# Fitting a nanobody to a YARHG domain-containing protein

How do you grip a surface made mostly of loop? That is the problem posed by our target, a YARHG domain-containing protein from Alphaproteobacteria. The site mixes exposed backbone, polar side chains and acids with hydrophobic residues, some on an adjoining helix. A binder has to cover the greasy parts while compensating polar groups for the water they lose.

Everything we say here about structure and binding comes from computed predictions, with nothing measured.

Here is the target: MTRFTSKLLVPFTLLMIAAGLWQVGGPGQARMEQRDDRRMQDLQNLAAYLICDAREAPQAHCGTQPRQTDRFTQEPFTISETQVCANFEQPERIAELFGAQVSNGCLALK

And here is the starting nanobody: EVQLVESGGGLVQAGGSLRLSCVASGIGTNLYQMAWYRQPPGNERDWVATIYKKVTFYADSVKGRFTVSRDNAKNTLYLQMNSLEPEDTATYYCWDVNRKIWGQGTLVTVSS

Computed backbone of the complex, before any changes:
Amino acid sequence: MTRFTSKLLVPFTLLMIAAGLWQVGGPGQARMEQRDDRRMQDLQNLAAYLICDAREAPQAHCGTQPRQTDRFTQEPFTISETQVCANFEQPERIAELFGAQVSNGCLALK
Amino acid sequence: EVQLVESGGGLVQAGGSLRLSCVASGIGTNLYQMAWYRQPPGNERDWVATIYKKVTFYADSVKGRFTVSRDNAKNTLYLQMNSLEPEDTATYYCWDVNRKIWGQGTLVTVSS
């Protein structure tokens, strides 16, 4: 029985576990993703409100007015005739998650 | 180039009212999405209100007391402040959201 191979198994296993954890990212990455996820939710609520308000129907109740600012920076979401935009920390991740709904940090109003 | 100039600040007693103005000048001065911010002494800048077309948004601390409006013919943004409290003491700035341009600020002091 080779004790040398047994002694190498534990450090090799620990190295593989550490490499796996390195690929996932740390607590800082998770907080950044949570902020961007919240920004996207807030942006979607704002877009839905603005689409509803534009209908100008007297009986249309568009719900509670959503926040218009980034809850973390207080920067206003940018509004135009065609889109609303947020300043995402990881815009590539948001584009991967939401696909064609989001372009350059912007969500279409039409 | 667009420039923003605030005016109308001053000293007012608690319960009083004040109207701030923000005049936009320069080439291409269409106002689109505009905002008011304030910076209390020794504190960070806080969002107060935003206007886009006829749609207005307010911070909870000022809802029902402050009204944002604008006159597109004069390229002027207004902030009507009623029922002022000492906590409203700050330098007030207008902000062009799309151009990312600040005004110079106007000081409002509310005494008790």

We number each chain sequentially, without an antibody numbering scheme. In the starting model, binder Y37, W95 and V97 gather around target P76, and binder Q33 hydrogen-bonds to the backbone of target F77 and I79. Binder K53 and K100 form salt bridges with target E81 and E75, respectively. Each variant makes one swap in the best design so far, which we call the working design.

## 1. V55L

Against the starting design, the V55L variant wins on predicted affinity. In CDR2, valine only grazes Y49 and D53 on the target helix, whereas leucine rests against D53. Its extra reach may help, although binder Y52 also loses a hydrogen bond to the backbone of target S80. We carry L55 forward.

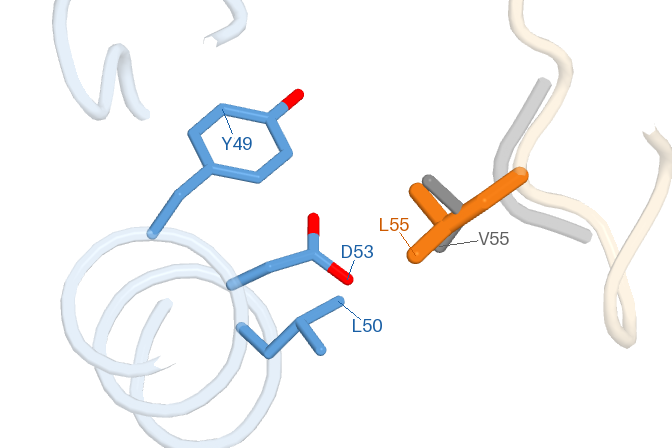
V55L, with the old side chain in gray, the new one in orange, and target Y49, L50 and D53 in blue. Only one of the repeated predictions is pictured each time, with dashes for its possible hydrogen bonds; the text follows the consensus of the predictions, so the two can differ.

## 2. N98Y

Predicted affinity following N98Y turns out higher. This CDR3 asparagine hardly reaches target T78 and I79, but tyrosine lies against T78 and hydrogen-bonds to the I79 backbone. A broad ring with a polar tip plausibly suits such an exposed loop. Elsewhere, binder K53 settles against target E81, and binder F57 against target I79. We keep Y98.

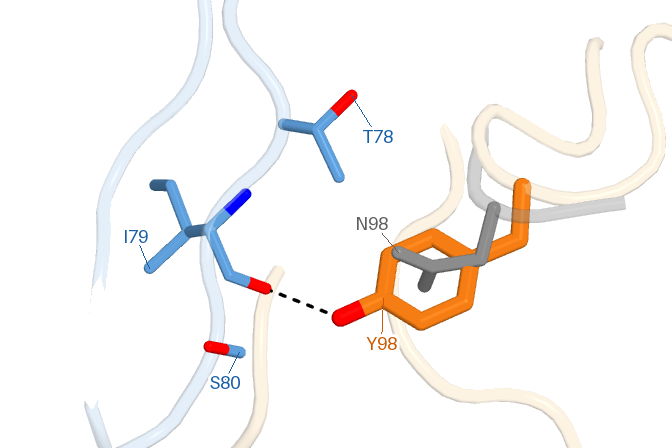
N98Y beside target T78, I79 and S80.

## 3. F57Q

The F57Q variant, set against the working design, is a weaker binder in the prediction. The CDR2 phenylalanine contacts target L46, Q65, Q68 and I79. Glutamine instead lies along target R67 and T69, hydrogen-bonding with Q68 and T69. The nanobody shifts, and its Y37 loses target Q74 and P76. Apparently the new polar bonds cannot repay what is lost.

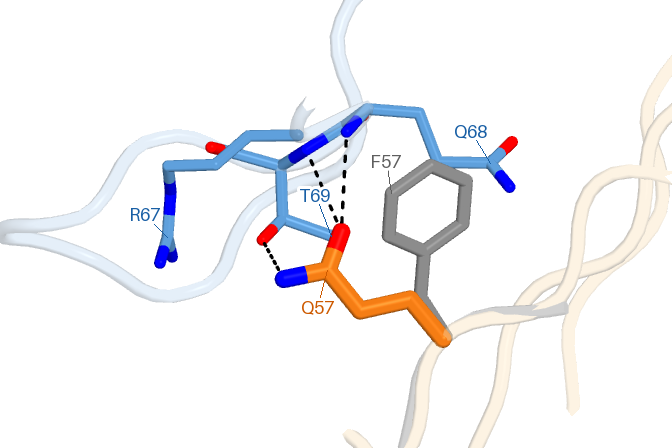
F57Q near target R67, Q68 and T69, with the old binder overlaid on the new pose.

## 4. L55N

With L55N, modelled binding deteriorates sharply relative to the working design. Leucine now just brushes target L50 and D53, while asparagine hydrogen-bonds to D53. Why should gaining a bond hurt? Stripping water from the amide may cost more than the bond returns, but the contacts alone do not explain so large a drop.

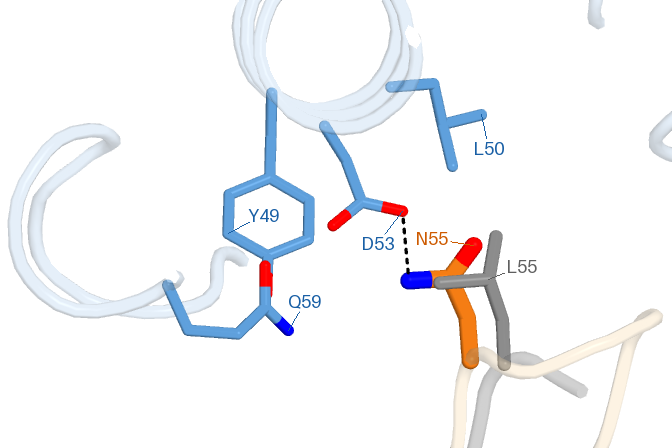
L55N with target Y49, L50, D53 and Q59.

## 5. F57I

Against the working design, the F57I variant loses heavily on predicted affinity. The model cannot place this binder reliably, so we have no new contacts to read. Isoleucine is hydrophobic too, but its short, branched shape presumably cannot replace a flat ring among target L46, Q65, Q68 and I79.

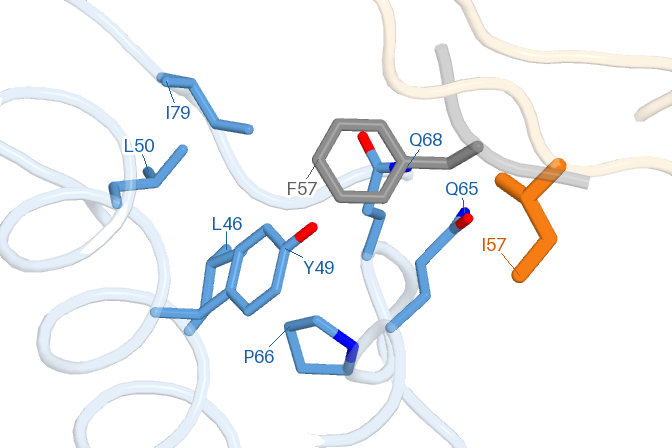
F57I amid target residues including L46, Q65, Q68 and I79.

## 6. K53S

Computed affinity following K53S turns out far lower. This CDR2 lysine lies against target E81 and pairs with its negative charge. Serine has neither the length nor the charge to do that. The variant yields no trustworthy pose, so blaming the missing salt bridge remains an inference.

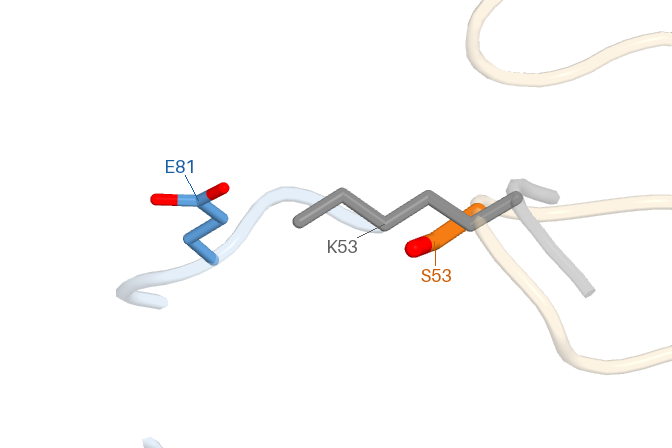
K53S and target E81.

## 7. Y98D

The Y98D variant is predicted to be a weaker binder than the working design. Aspartate keeps only a glancing contact with target T78, giving up tyrosine's packing there and its hydrogen bond to the target I79 backbone. Like the original asparagine, it seems too short for the job.

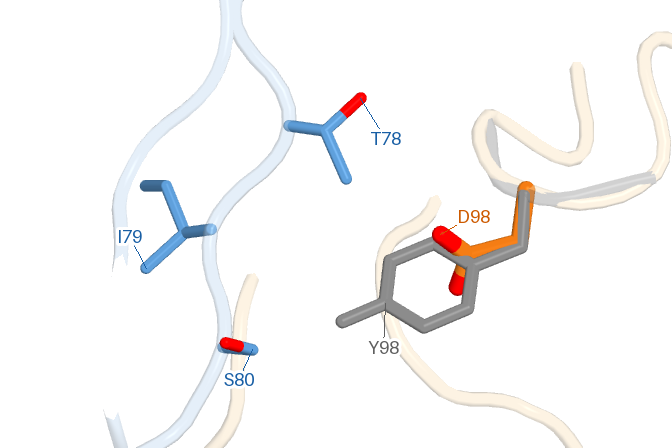
Y98D beside target T78, I79 and S80.

## 8. F57Y

For F57Y, predicted binding deteriorates relative to the working design. The ring keeps target Q68 but trades L46, Q65 and I79 for R67 and T69. Binder Y37, D46 and W47 lose their hydrogen bonds to target Q74, although binder W47 gains some packing. We have added only a hydroxyl, which suggests that phenylalanine's niche accommodates a polar tip poorly.

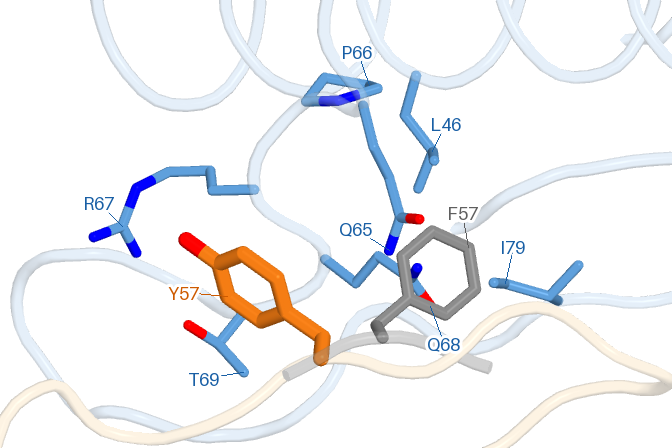
F57Y with target residues including L46, R67, Q68, T69 and I79.

## 9. Y52W

Against the working design, the Y52W variant wins on computed affinity. The CDR2 tyrosine covers target I79 and S80 and hydrogen-bonds to the E81 backbone. Tryptophan extends the packing to E81 and bonds to the I79 backbone instead. Its larger ring probably helps by covering more loop while still offering a hydrogen-bond donor. The working design now carries V55L/N98Y/Y52W.

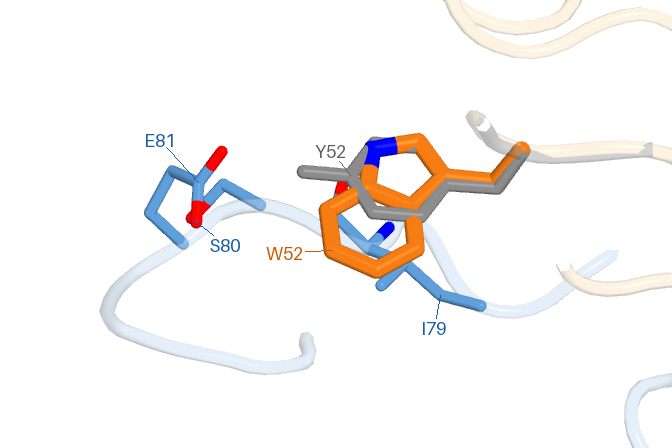
Y52W alongside target I79, S80 and E81.

## 10. F57Y

With W52 in place, predicted affinity following F57Y again turns out lower. Tyrosine once more leaves target L46, Q65 and I79 to lie along R67, Q68 and T69. This time the whole binder moves, and its Y37 loses target Q74 and P76. The new tryptophan does not appear to make the hydroxyl acceptable.

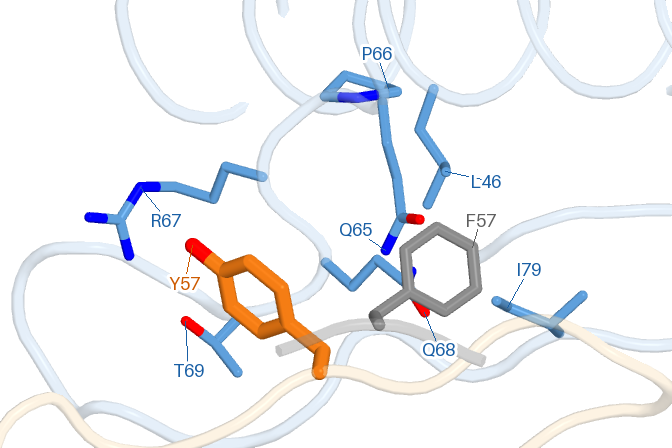
F57Y near target residues including L46, Q65, R67, Q68 and T69.

## 11. F57Q

The F57Q variant, set against this working design, is a far weaker binder in the model. Glutamine again hydrogen-bonds with target Q68 and T69, abandoning the hydrophobic L46 and I79. Binder Y37 and R45 also lose their bonds to target Q74, so the cost seems to spread from CDR2 into the framework.

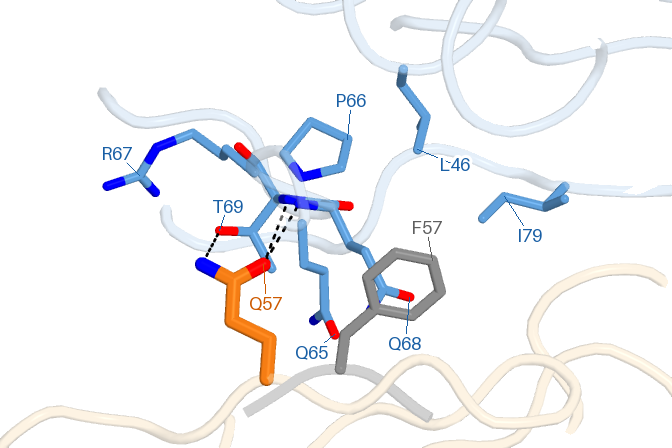
F57Q among target residues including L46, Q68, T69 and I79.

## 12. L55V

With L55V, predicted binding stays about the same as the working design's. Both side chains merely skim target L50 and D53. Notice that undoing our first swap now costs nothing evident. Binder Y32 picks up target S80 and E81, and binder F57 reaches target Y49, which may compensate. Leucine's advantage seems to depend on context, but we keep it.

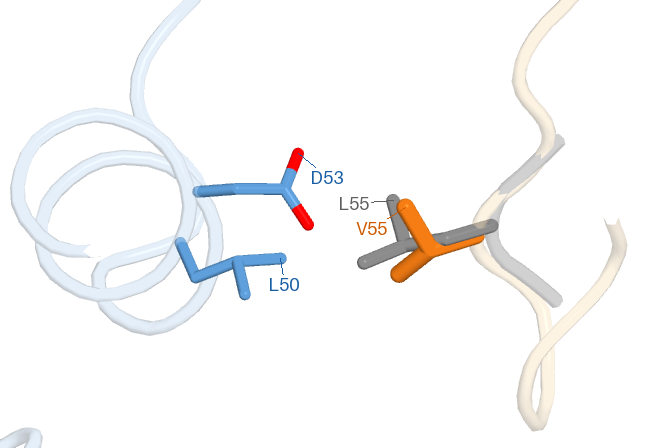
L55V beside target L50 and D53.

## 13. W52F

Against the working design, the W52F variant loses on predicted affinity. Phenylalanine still covers target I79 and S80, but the E81 contact and the bond to the I79 backbone disappear. An aromatic ring alone is apparently not enough. Because size and hydrogen bonding change together, we cannot say which matters more.

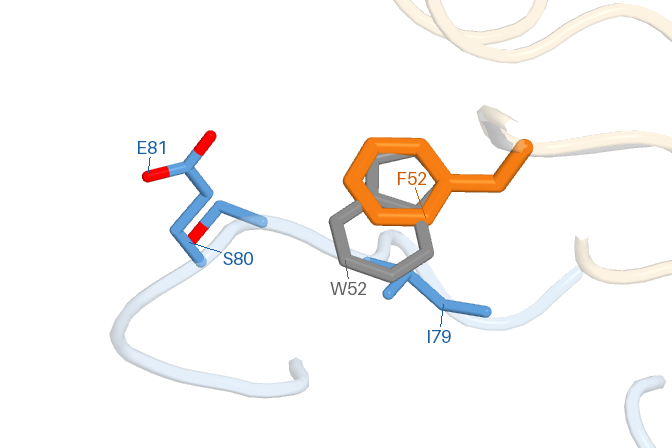
W52F alongside target I79, S80 and E81.

## 14. L55F

Modelled affinity following L55F turns out lower. Where leucine makes light contact, phenylalanine presses against target Y49, L50 and D53, and binder K54 gains a salt bridge to target D53. However, binder R45 loses its bond to target Q74, and binder W95 leaves target P76. Bulk against the helix may come at the expense of the loop.

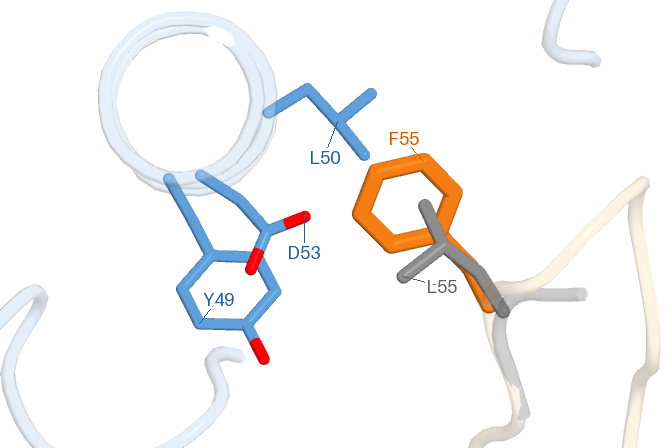
L55F with target Y49, L50 and D53.

## 15. F57D

The F57D variant is expected to be a much weaker binder than the working design. Of phenylalanine's target partners, aspartate retains only Q68, hydrogen-bonding to its backbone. The nanobody repositions, and its Y37 and R45 lose their bonds to target Q74. A short, charged group is probably a poor replacement in this partly hydrophobic niche.

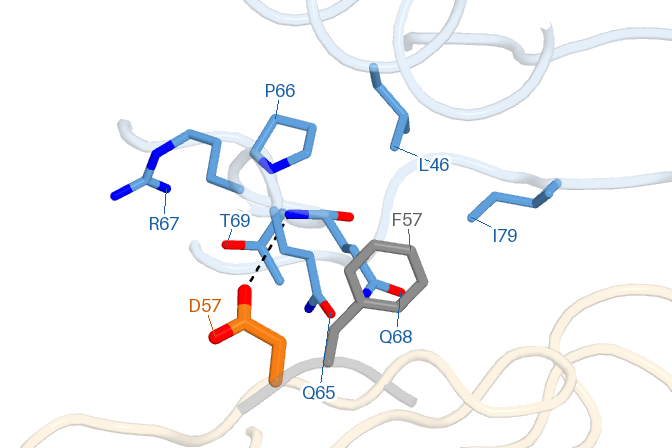
F57D amid target residues including L46, Q65, Q68 and I79.

## 16. F57S

For F57S, computed binding deteriorates steeply relative to the working design. Serine touches target Q68 but lacks the ring's contacts with L46, Q65 and I79. Again the binder moves, and its Y37 and R45 let go of target Q74. Since a small, neutral residue also fares badly, the missing ring itself looks important.

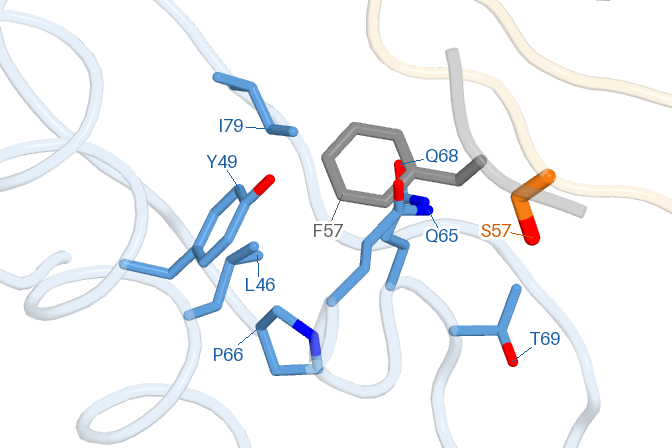
F57S near target residues including L46, Y49, Q65, Q68 and I79.

## 17. Y58K

Against the working design, the Y58K variant roughly ties on predicted affinity. Either side chain at this CDR2 position only grazes target Q65, which probably explains the tolerance for such different chemistry. Binder Y32 gains contacts with target S80 and E81 without evident net benefit, and we keep Y58.

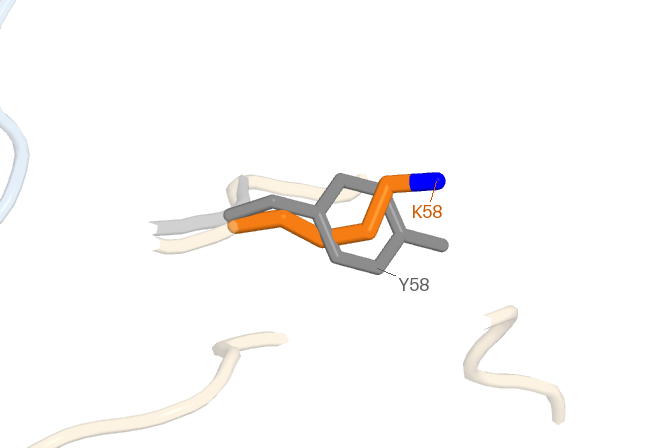
Y58K, with no target residue near enough to be drawn.

## 18. Y32D

Predicted affinity following Y32D turns out lower. Neither residue at this CDR1 position holds a consistent contact with the target, so the contacts offer no explanation. Repulsion between aspartate and nearby target E81 is one possibility.

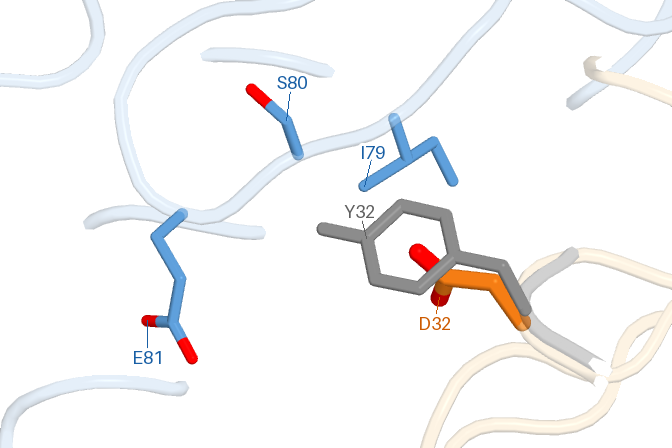
Y32D with target I79, S80 and E81.

## 19. L55K

The L55K variant, set against the working design, is predicted to be a roughly equivalent binder. Replacing leucine's light contacts, lysine lies against target L50 and forms a salt bridge with D53, while binder Y32 meets target S80. The cost of dehydrating the charges may cancel their attraction. We keep L55.

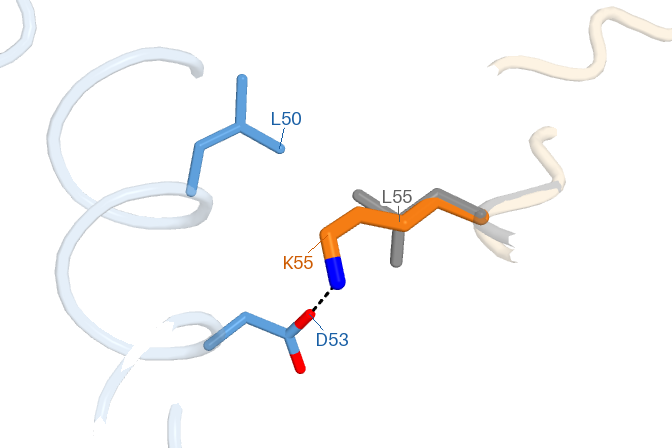
L55K beside target L50 and D53.

## What this target wants from a binder

The best design overall is V55L/N98Y/Y52W. It is predicted to bind far better than the starting nanobody, with moderate confidence in the modelled interface.

Here is its sequence: EVQLVESGGGLVQAGGSLRLSCVASGIGTNLYQMAWYRQPPGNERDWVATIWKKLTFYADSVKGRFTVSRDNAKNTLYLQMNSLEPEDTATYYCWDVYRKIWGQGTLVTVSS

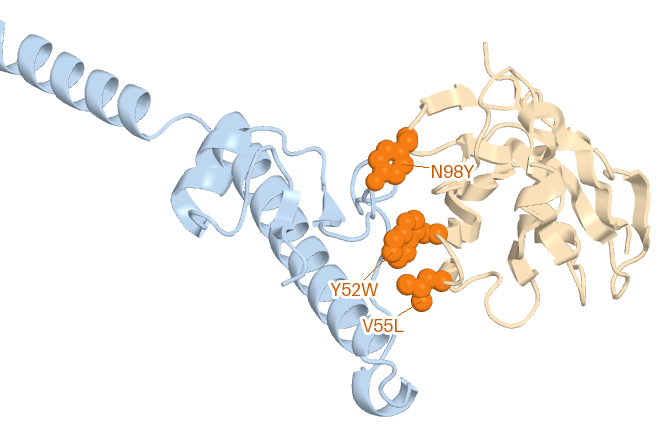
The final complex, with the target in pale blue, the binder in pale orange and the V55L/N98Y/Y52W side chains as orange spheres.

So what do we take away? The predictions favor large aromatics that can also hydrogen-bond along the target loop from T78 to E81. Binder W52 and Y98 both cover that stretch and bond to the backbone of target I79. They also favor phenylalanine at binder position 57, against target L46, Q65, Q68 and I79, and a long, positive side chain at binder position 53, facing target E81.

The rest of the modelled grip includes binder Q33 on the target backbone, binder Y37, W95 and V97 around target P76, framework bonds to target Q74, and binder K100 paired with target E75. No swap tests these directly, but several variants with weaker predicted binding lose bonds to Q74.

There is some freedom at the binder's edge, where position 55 accepts leucine, valine or lysine, and position 58 accepts tyrosine or lysine. The predictions advise against asparagine or phenylalanine at 55, phenylalanine at 52, serine at 53, aspartate at 32 or 98, and every replacement tried at 57. Above all, they favor adding polar bonds in ways that preserve the existing packing and leave the framework seated on the target loop.